Reading mutations in a nanobody designed against a DUF4911 protein

The target is a DUF4911 domain-containing protein from Thermodesulfobacteriota, possibly just one domain of it: MTNLPSDQNRCCRALYLRIAPARIGLLKFLLEGYDNLAVLSTDEARSGCVRLLVPRSRYQELMRFLTAIAGKLHA

The starting binder is a 123-residue nanobody: QVQLVESGGGLVQAGGSLRLSCAASESIDSFLSMGWFRQAPGPEREFVATIFRGGVLSYYRNSVKGRFTISRDNAKNTVYLQMNNMKPEDTAVYYCAAITGPGGVEESDVRYWGQGTQVTVSS

Modelled complex:
Amino acid sequence: MTNLPSDQNRCCRALYLRIAPARIGLLKFLLEGYDNLAVLSTDEARSGCVRLLVPRSRYQELMRFLTAIAGKLHA
Amino acid sequence: QVQLVESGGGLVQAGGSLRLSCAASESIDSFLSMGWFRQAPGPEREFVATIFRGGVLSYYRNSVKGRFTISRDNAKNTVYLQMNNMKPEDTAVYYCAAITGPGGVEESDVRYWGQGTQVTVSS
């Protein structure tokens, strides 16, 4: 293990997203259908600010997933 | 070869605001995402914000969420970073980044870099 910052950064990574508020439910549904790849929590629902918590070992998988579904999230 | 040109950097007092612009030499729809990284004194560029093609989804570094907003204007081939409530720790050279594959929050995800623009926040 090299270059280990906080405990949160060692096992999990938080990704802070801004998404259209109307699309939050769709994102949650898609994540649940993709083996619950990340845990979604709302940080500020009215502005569309959400947090995704993902294991560091699955971070690249999450980024590929978000890239693949970005068009479906379009309002 | 893609060129990215940043502008809008400068000196601002703590609590102040700046808006950075990044103009691309080709359509910004040709990239999967675009973003901003910054480098303070030290060796590493750190992720600041990324916005996906389509504009609906964006990512933020935790220390800037709620203060910074990334946006894009396809007609102008330009990506913006609105920086509000700036703090001395935001002082850095800010680099525009274009990403052609999955990712967007690691320095290694970046395919094309801008030349950088200095942002300095004074007390």

The site spans target strands (including Arg13 and Leu15 to Arg18), helical residues from Tyr59 to Leu73, and loop residues such as His74. Numbering runs sequentially along each chain, not by an antibody scheme, and both chains have a Tyr59. All structures here are modeled, so every binding effect is a prediction, not a measurement. Each mutant is made from, and compared with, the best design so far, called the working design.

1. Problem: The starting binder has no reliable placement on the target, so its CDR3 residue Glu106 has no assignable contacts. Can we put proline in place of Glu106 without losing predicted binding? Solution: No, binding likely drops. The mutant's placement is also uncertain, so no contact explains the result.

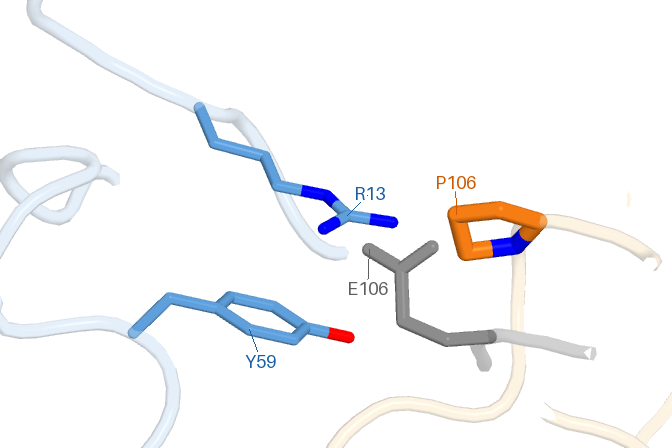
Proline in place of binder Glu106, near target Arg13 and Tyr59, with the old side chain gray, the new one orange and target residues blue. Here and below, any dashes link polar atoms that lie close in one sampled model; the text follows the consensus of the predictions, so the two can differ.

2. Problem: The partners of neighboring Val105 are equally unknown. Were the binder to carry alanine in place of Val105, how would it fare? Solution: Likely worse than the working design. Alanine offers less nonpolar surface, but without a dependable complex we cannot say whether that matters.

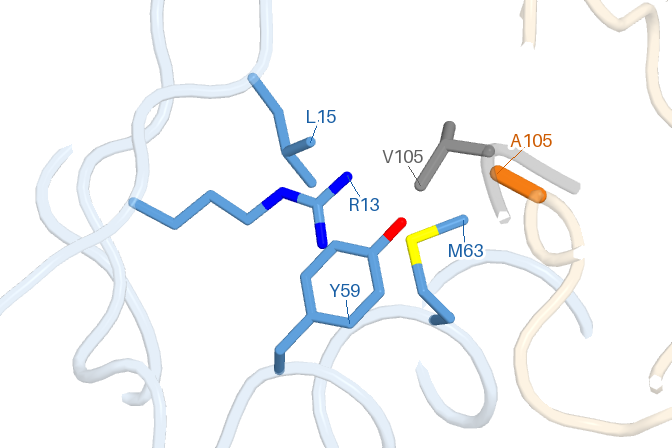
Alanine in place of binder Val105, with target Arg13, Leu15, Tyr59 and Met63.

3. Problem: Return to binder Glu106, still without known contacts. Does tryptophan in place of Glu106 make a better binder? Solution: No, it is predicted to be a poorer one. Trading the charge for a large ring leaves the placement unresolved and the cause unclear.

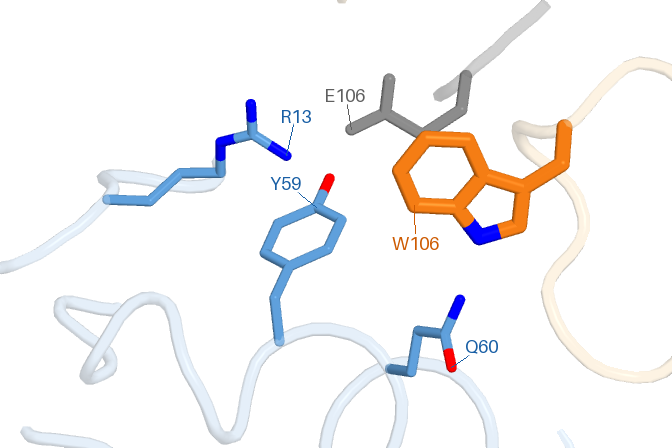
Tryptophan in place of binder Glu106, with target Arg13, Tyr59 and Gln60.

4. Problem: Leu57, in the binder's CDR2, also lacks established partners. Is the predicted effect of aspartate in place of Leu57 positive, negative or null? Solution: Negative. A nonpolar side chain becomes a charged one, but the model is again too uncertain to explain the loss.

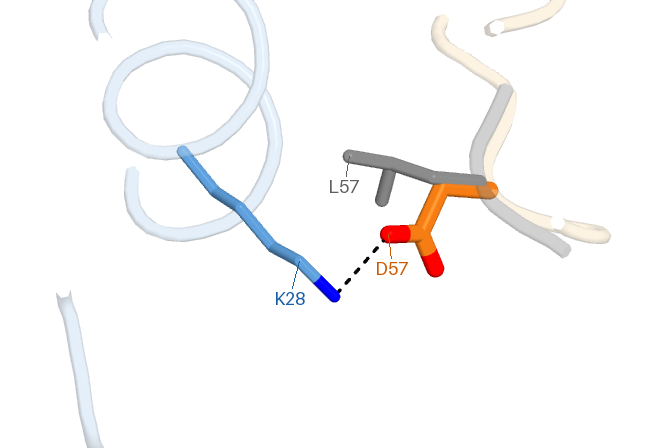
Aspartate in place of binder Leu57, with target Lys28 and the old binder overlaid on the new pose.

5. Problem: The binder's Tyr59, also in CDR2, has no trustworthy contacts either. Is isoleucine in place of Tyr59 an improvement or a regression? Solution: A large predicted improvement. The binder now takes a well-defined position, with Ile59 against target Leu15, Leu17 and Met63. A compact, branched hydrocarbon probably suits this nonpolar patch between strand and helix better than a long ring tipped with a hydroxyl. This mutant becomes the working design.

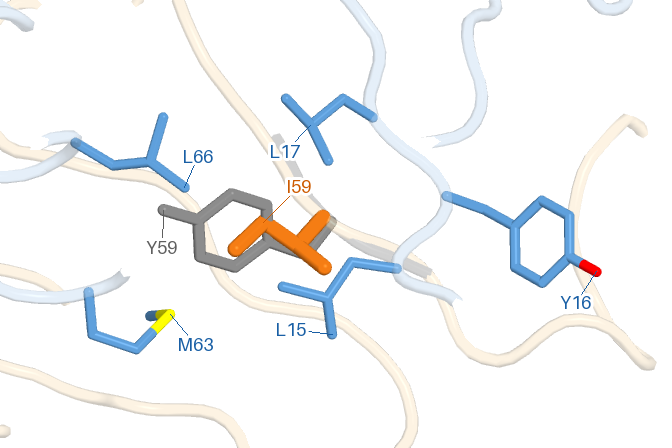
Isoleucine in place of binder Tyr59, with target Leu15, Tyr16, Leu17, Met63 and Leu66.

6. Problem: Binder Val105 now rests against the target's Tyr59. Can we put glutamate in place of Val105 without losing predicted binding? Solution: No, binding likely falls. Glu105 forms a salt bridge with target Arg13, hydrogen-bonds to target Tyr59 and touches Met63, but binder Glu106 loses its own bridge to Arg13. The new charge seems merely to take over an existing pairing while giving up valine's nonpolar fit.

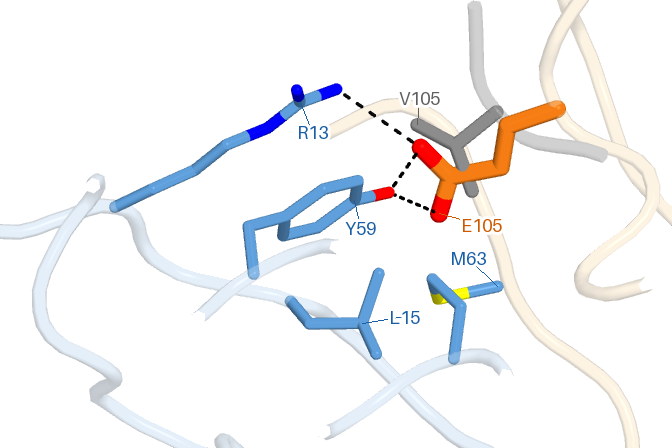
Glutamate in place of binder Val105, with target Arg13, Leu15, Tyr59 and Met63.

7. Problem: Start again from binder Val105, which contacts target Tyr59. With phenylalanine in place of Val105, how would the binder fare? Solution: Likely far worse than the working design. Phe105 lies against target Met63 instead, while binder Ile59 loses Met63 and binder Tyr60 loses target Arg18. The ring may be too bulky here, displacing useful contacts nearby.

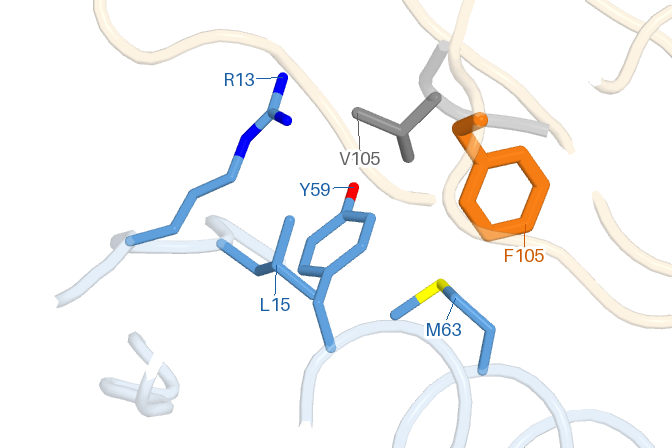
Phenylalanine in place of binder Val105, with target Arg13, Leu15, Tyr59 and Met63.

8. Problem: Gly103 in the binder's CDR3 only grazes target Met63 and Thr67. Does serine in place of Gly103 make a better binder? Solution: No, it is predicted to be much poorer. Ser103 makes fuller contact with Met63, so the contacts alone do not explain the drop. The loop may need a backbone shape or a close approach that only glycine readily allows.

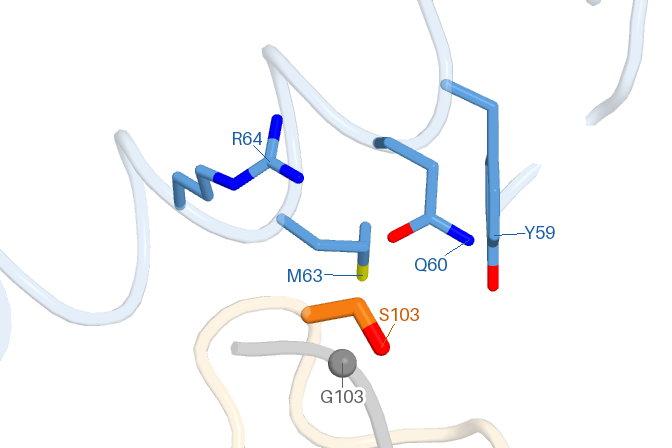
Serine in place of binder Gly103, with target Tyr59, Gln60, Met63 and Arg64.

9. Problem: Val56 in the binder's CDR2 touches target Leu73 and His74. Is the predicted effect of leucine in place of Val56 positive, negative or null? Solution: Essentially null. Leu56 keeps His74 but not Leu73, and binder Gly54 loses its backbone hydrogen bond to His74. The larger side chain may make up for those losses, but the working design keeps valine.

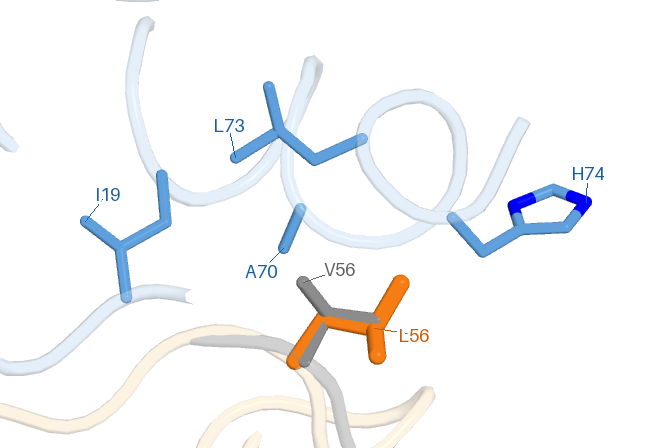
Leucine in place of binder Val56, with target Ile19, Ala70, Leu73 and His74.

10. Problem: Binder Ile59 sits against target Leu15, Leu17 and Met63. Is glutamate in place of Ile59 an improvement or a regression? Solution: A large predicted regression. The binder no longer has a reliable placement. Burying a carboxylate among these nonpolar side chains would strip away its water without offering a compensating charge, which is the likely reason.

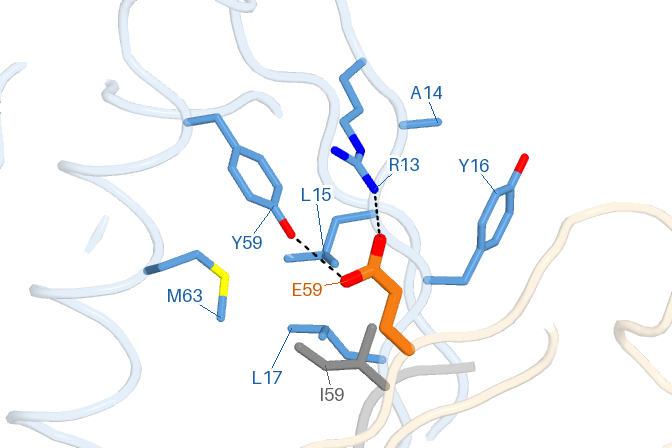
Glutamate in place of binder Ile59, with target Arg13, Leu15, Leu17, Tyr59 and Met63.

11. Problem: The backbone of Gly54, in the binder's CDR2, hydrogen-bonds to target His74. Can we put alanine in place of Gly54 without losing predicted binding? Solution: Yes, it should hold steady. Ala54 touches target Ala70 instead. Binder Leu57 also gains Ala70, and binder Phe52 and Pro102 gain target Met63, while binder Val56 loses Leu73 and Tyr60 loses Arg18. These shifts appear to cancel, and the mutation is not carried forward.

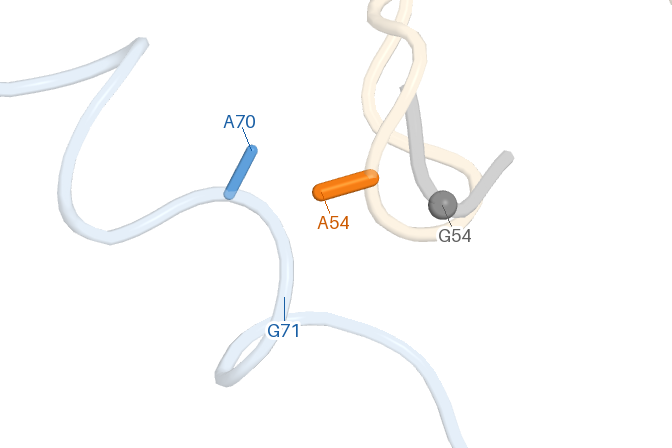
Alanine in place of binder Gly54, with target Ala70 and Gly71.

12. Problem: Binder Val56 still contacts target Leu73 and His74. Were the binder to carry tyrosine in place of Val56, how would it fare? Solution: Likely far better than the working design. Tyr56 retains both partners and binder Leu57 gains target Ala70, although binder Gly54 loses its bond to His74 and Ile59 loses Met63. Since leucine brings no gain, shape may matter more than added bulk: a flat ring can plausibly cover Leu73 and His74 more broadly. This mutant becomes the working design.

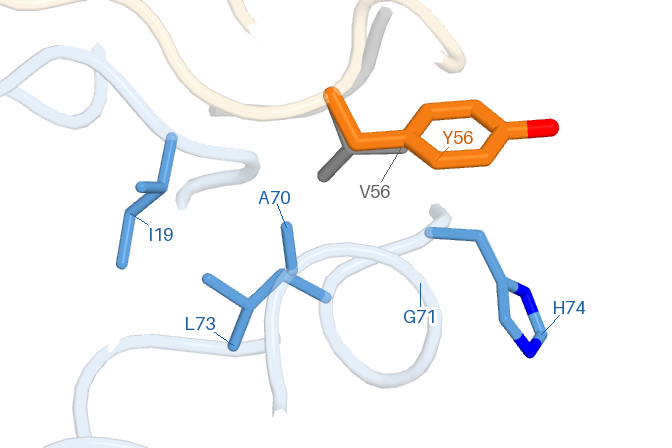
Tyrosine in place of binder Val56, with target Ile19, Ala70, Gly71, Leu73 and His74.

13. Problem: Binder Leu57 lies among target Leu17, Leu66, Ala70 and Leu73. Does isoleucine in place of Leu57 make a better binder? Solution: Yes, it is predicted to be better. Ile57 has the same partners, while binder Tyr56 gains target Gly71 and binder Phe52 loses Ala70. Size and hydrophobicity hardly change, so branching nearer the backbone probably fits this hollow better. The working design now includes Ile57.

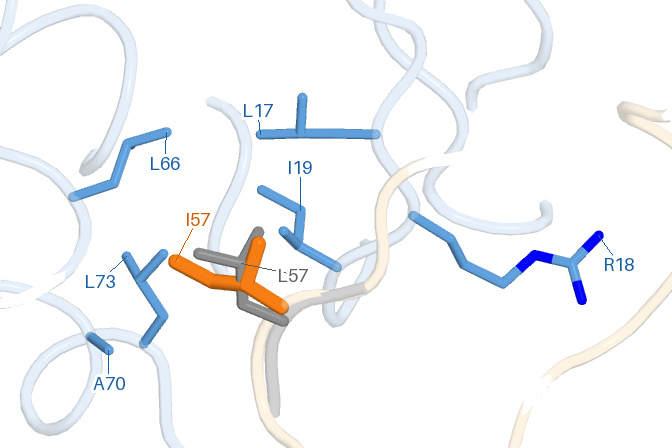
Isoleucine in place of binder Leu57, with target Leu17, Ile19, Leu66, Ala70 and Leu73.

14. Problem: Binder Gly103 now just brushes target Tyr59 and Met63. Is the predicted effect of asparagine in place of Gly103 positive, negative or null? Solution: Strongly negative. Asn103 contacts target Tyr59 and hydrogen-bonds to the backbone of Gln60, while binder Phe52 gains Met63 and Ile59 gains Leu15. However, binder Pro102 loses target Met63 and Arg64, and Val105 loses Leu15. Together with the serine result, this suggests that a side chain here upsets how CDR3 sits.

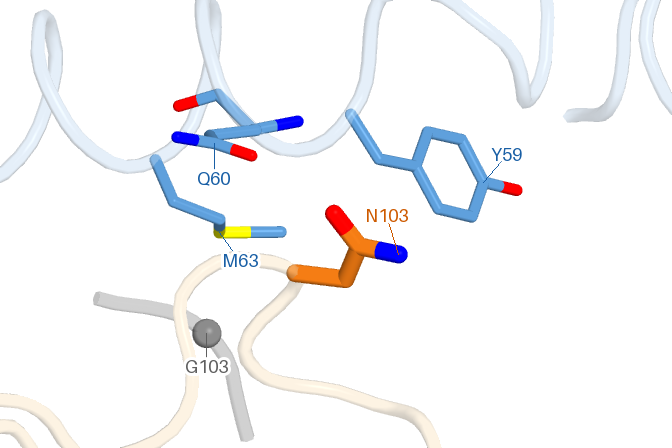
Asparagine in place of binder Gly103, with target Tyr59, Gln60 and Met63 and the old binder overlaid on the new pose.

15. Problem: Pro102 in the binder's CDR3 leans on target Met63 and Arg64. Is tyrosine in place of Pro102 an improvement or a regression? Solution: Neither; it is predicted to perform on par. Tyr102 keeps both partners and reaches target Thr67. The added contact may be offset by losing proline's rigidity. The working design retains proline.

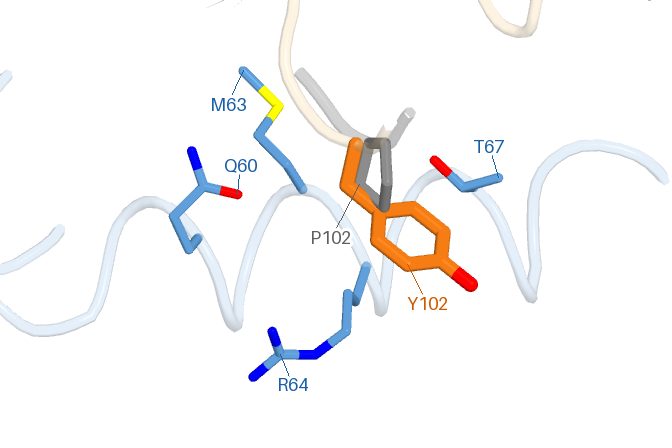
Tyrosine in place of binder Pro102, with target Gln60, Met63, Arg64 and Thr67.

16. Problem: Binder Ile57 is surrounded by target Leu17, Leu66, Ala70 and Leu73. Can we put phenylalanine in place of Ile57 without losing predicted binding? Solution: No, binding likely weakens. Phe57 keeps those partners and adds target Ile19, and binder Tyr56 gains Ala70. But Tyr56 loses target Leu73 and binder Phe52 loses Leu66. The ring probably overfills the hollow at its neighbors' expense, so isoleucine stays.

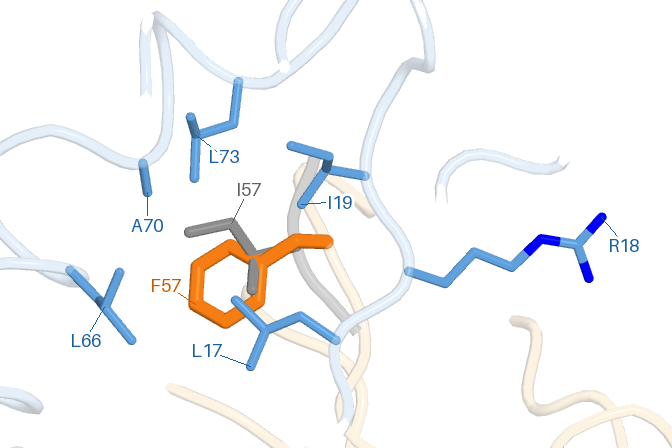
Phenylalanine in place of binder Ile57, with target Leu17, Ile19, Leu66, Ala70 and Leu73.

The best design overall is mutant 13, which carries Tyr56, Ile57 and Ile59. It has a confidently modeled interface and is predicted to bind far better than the starting nanobody.

Its sequence is: QVQLVESGGGLVQAGGSLRLSCAASESIDSFLSMGWFRQAPGPEREFVATIFRGGYISIYRNSVKGRFTISRDNAKNTVYLQMNNMKPEDTAVYYCAAITGPGGVEESDVRYWGQGTQVTVSS

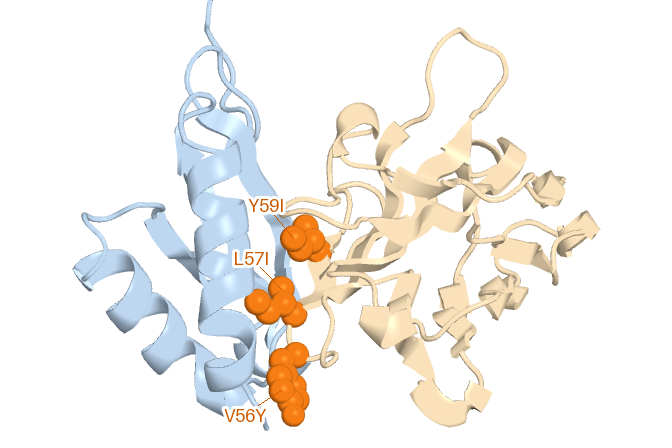
The final complex, with the target pale blue, the binder pale orange and side chains that differ from the start as orange spheres.

What does this target want? The predictions favor a CDR2 that covers the nonpolar surface between strand and helix. Isoleucine suits binder position 59, against target Leu17 and Met63, and position 57, among Leu17, Leu66, Ala70 and Leu73. Tyrosine suits position 56, over target Gly71, Leu73 and His74. Binder Phe52 adds contact with target Leu66 and Thr67, and Leu32 with Thr67.

Polar contacts border this core in the model. Binder Ser58 and Tyr60 pair backbone to backbone with target Arg18 and Tyr16. Binder Asn62 hydrogen-bonds to target Asp7, Lys65 forms a salt bridge with target Asp43, and Asp109 hydrogen-bonds to target Tyr59. None of these binder positions is varied, so their individual worth is unknown.

In CDR3, the predictions favor keeping Gly103, Val105 against target Leu15 and Tyr59, and Glu106 paired with target Arg13. Binder positions 54 and 102 tolerate the replacements tried. The predictions argue against acidic side chains at binder positions 57, 59 and 105, phenylalanine at 57 or 105, and serine or asparagine at 103. A new contact appears worthwhile only if the surrounding interface can accommodate it.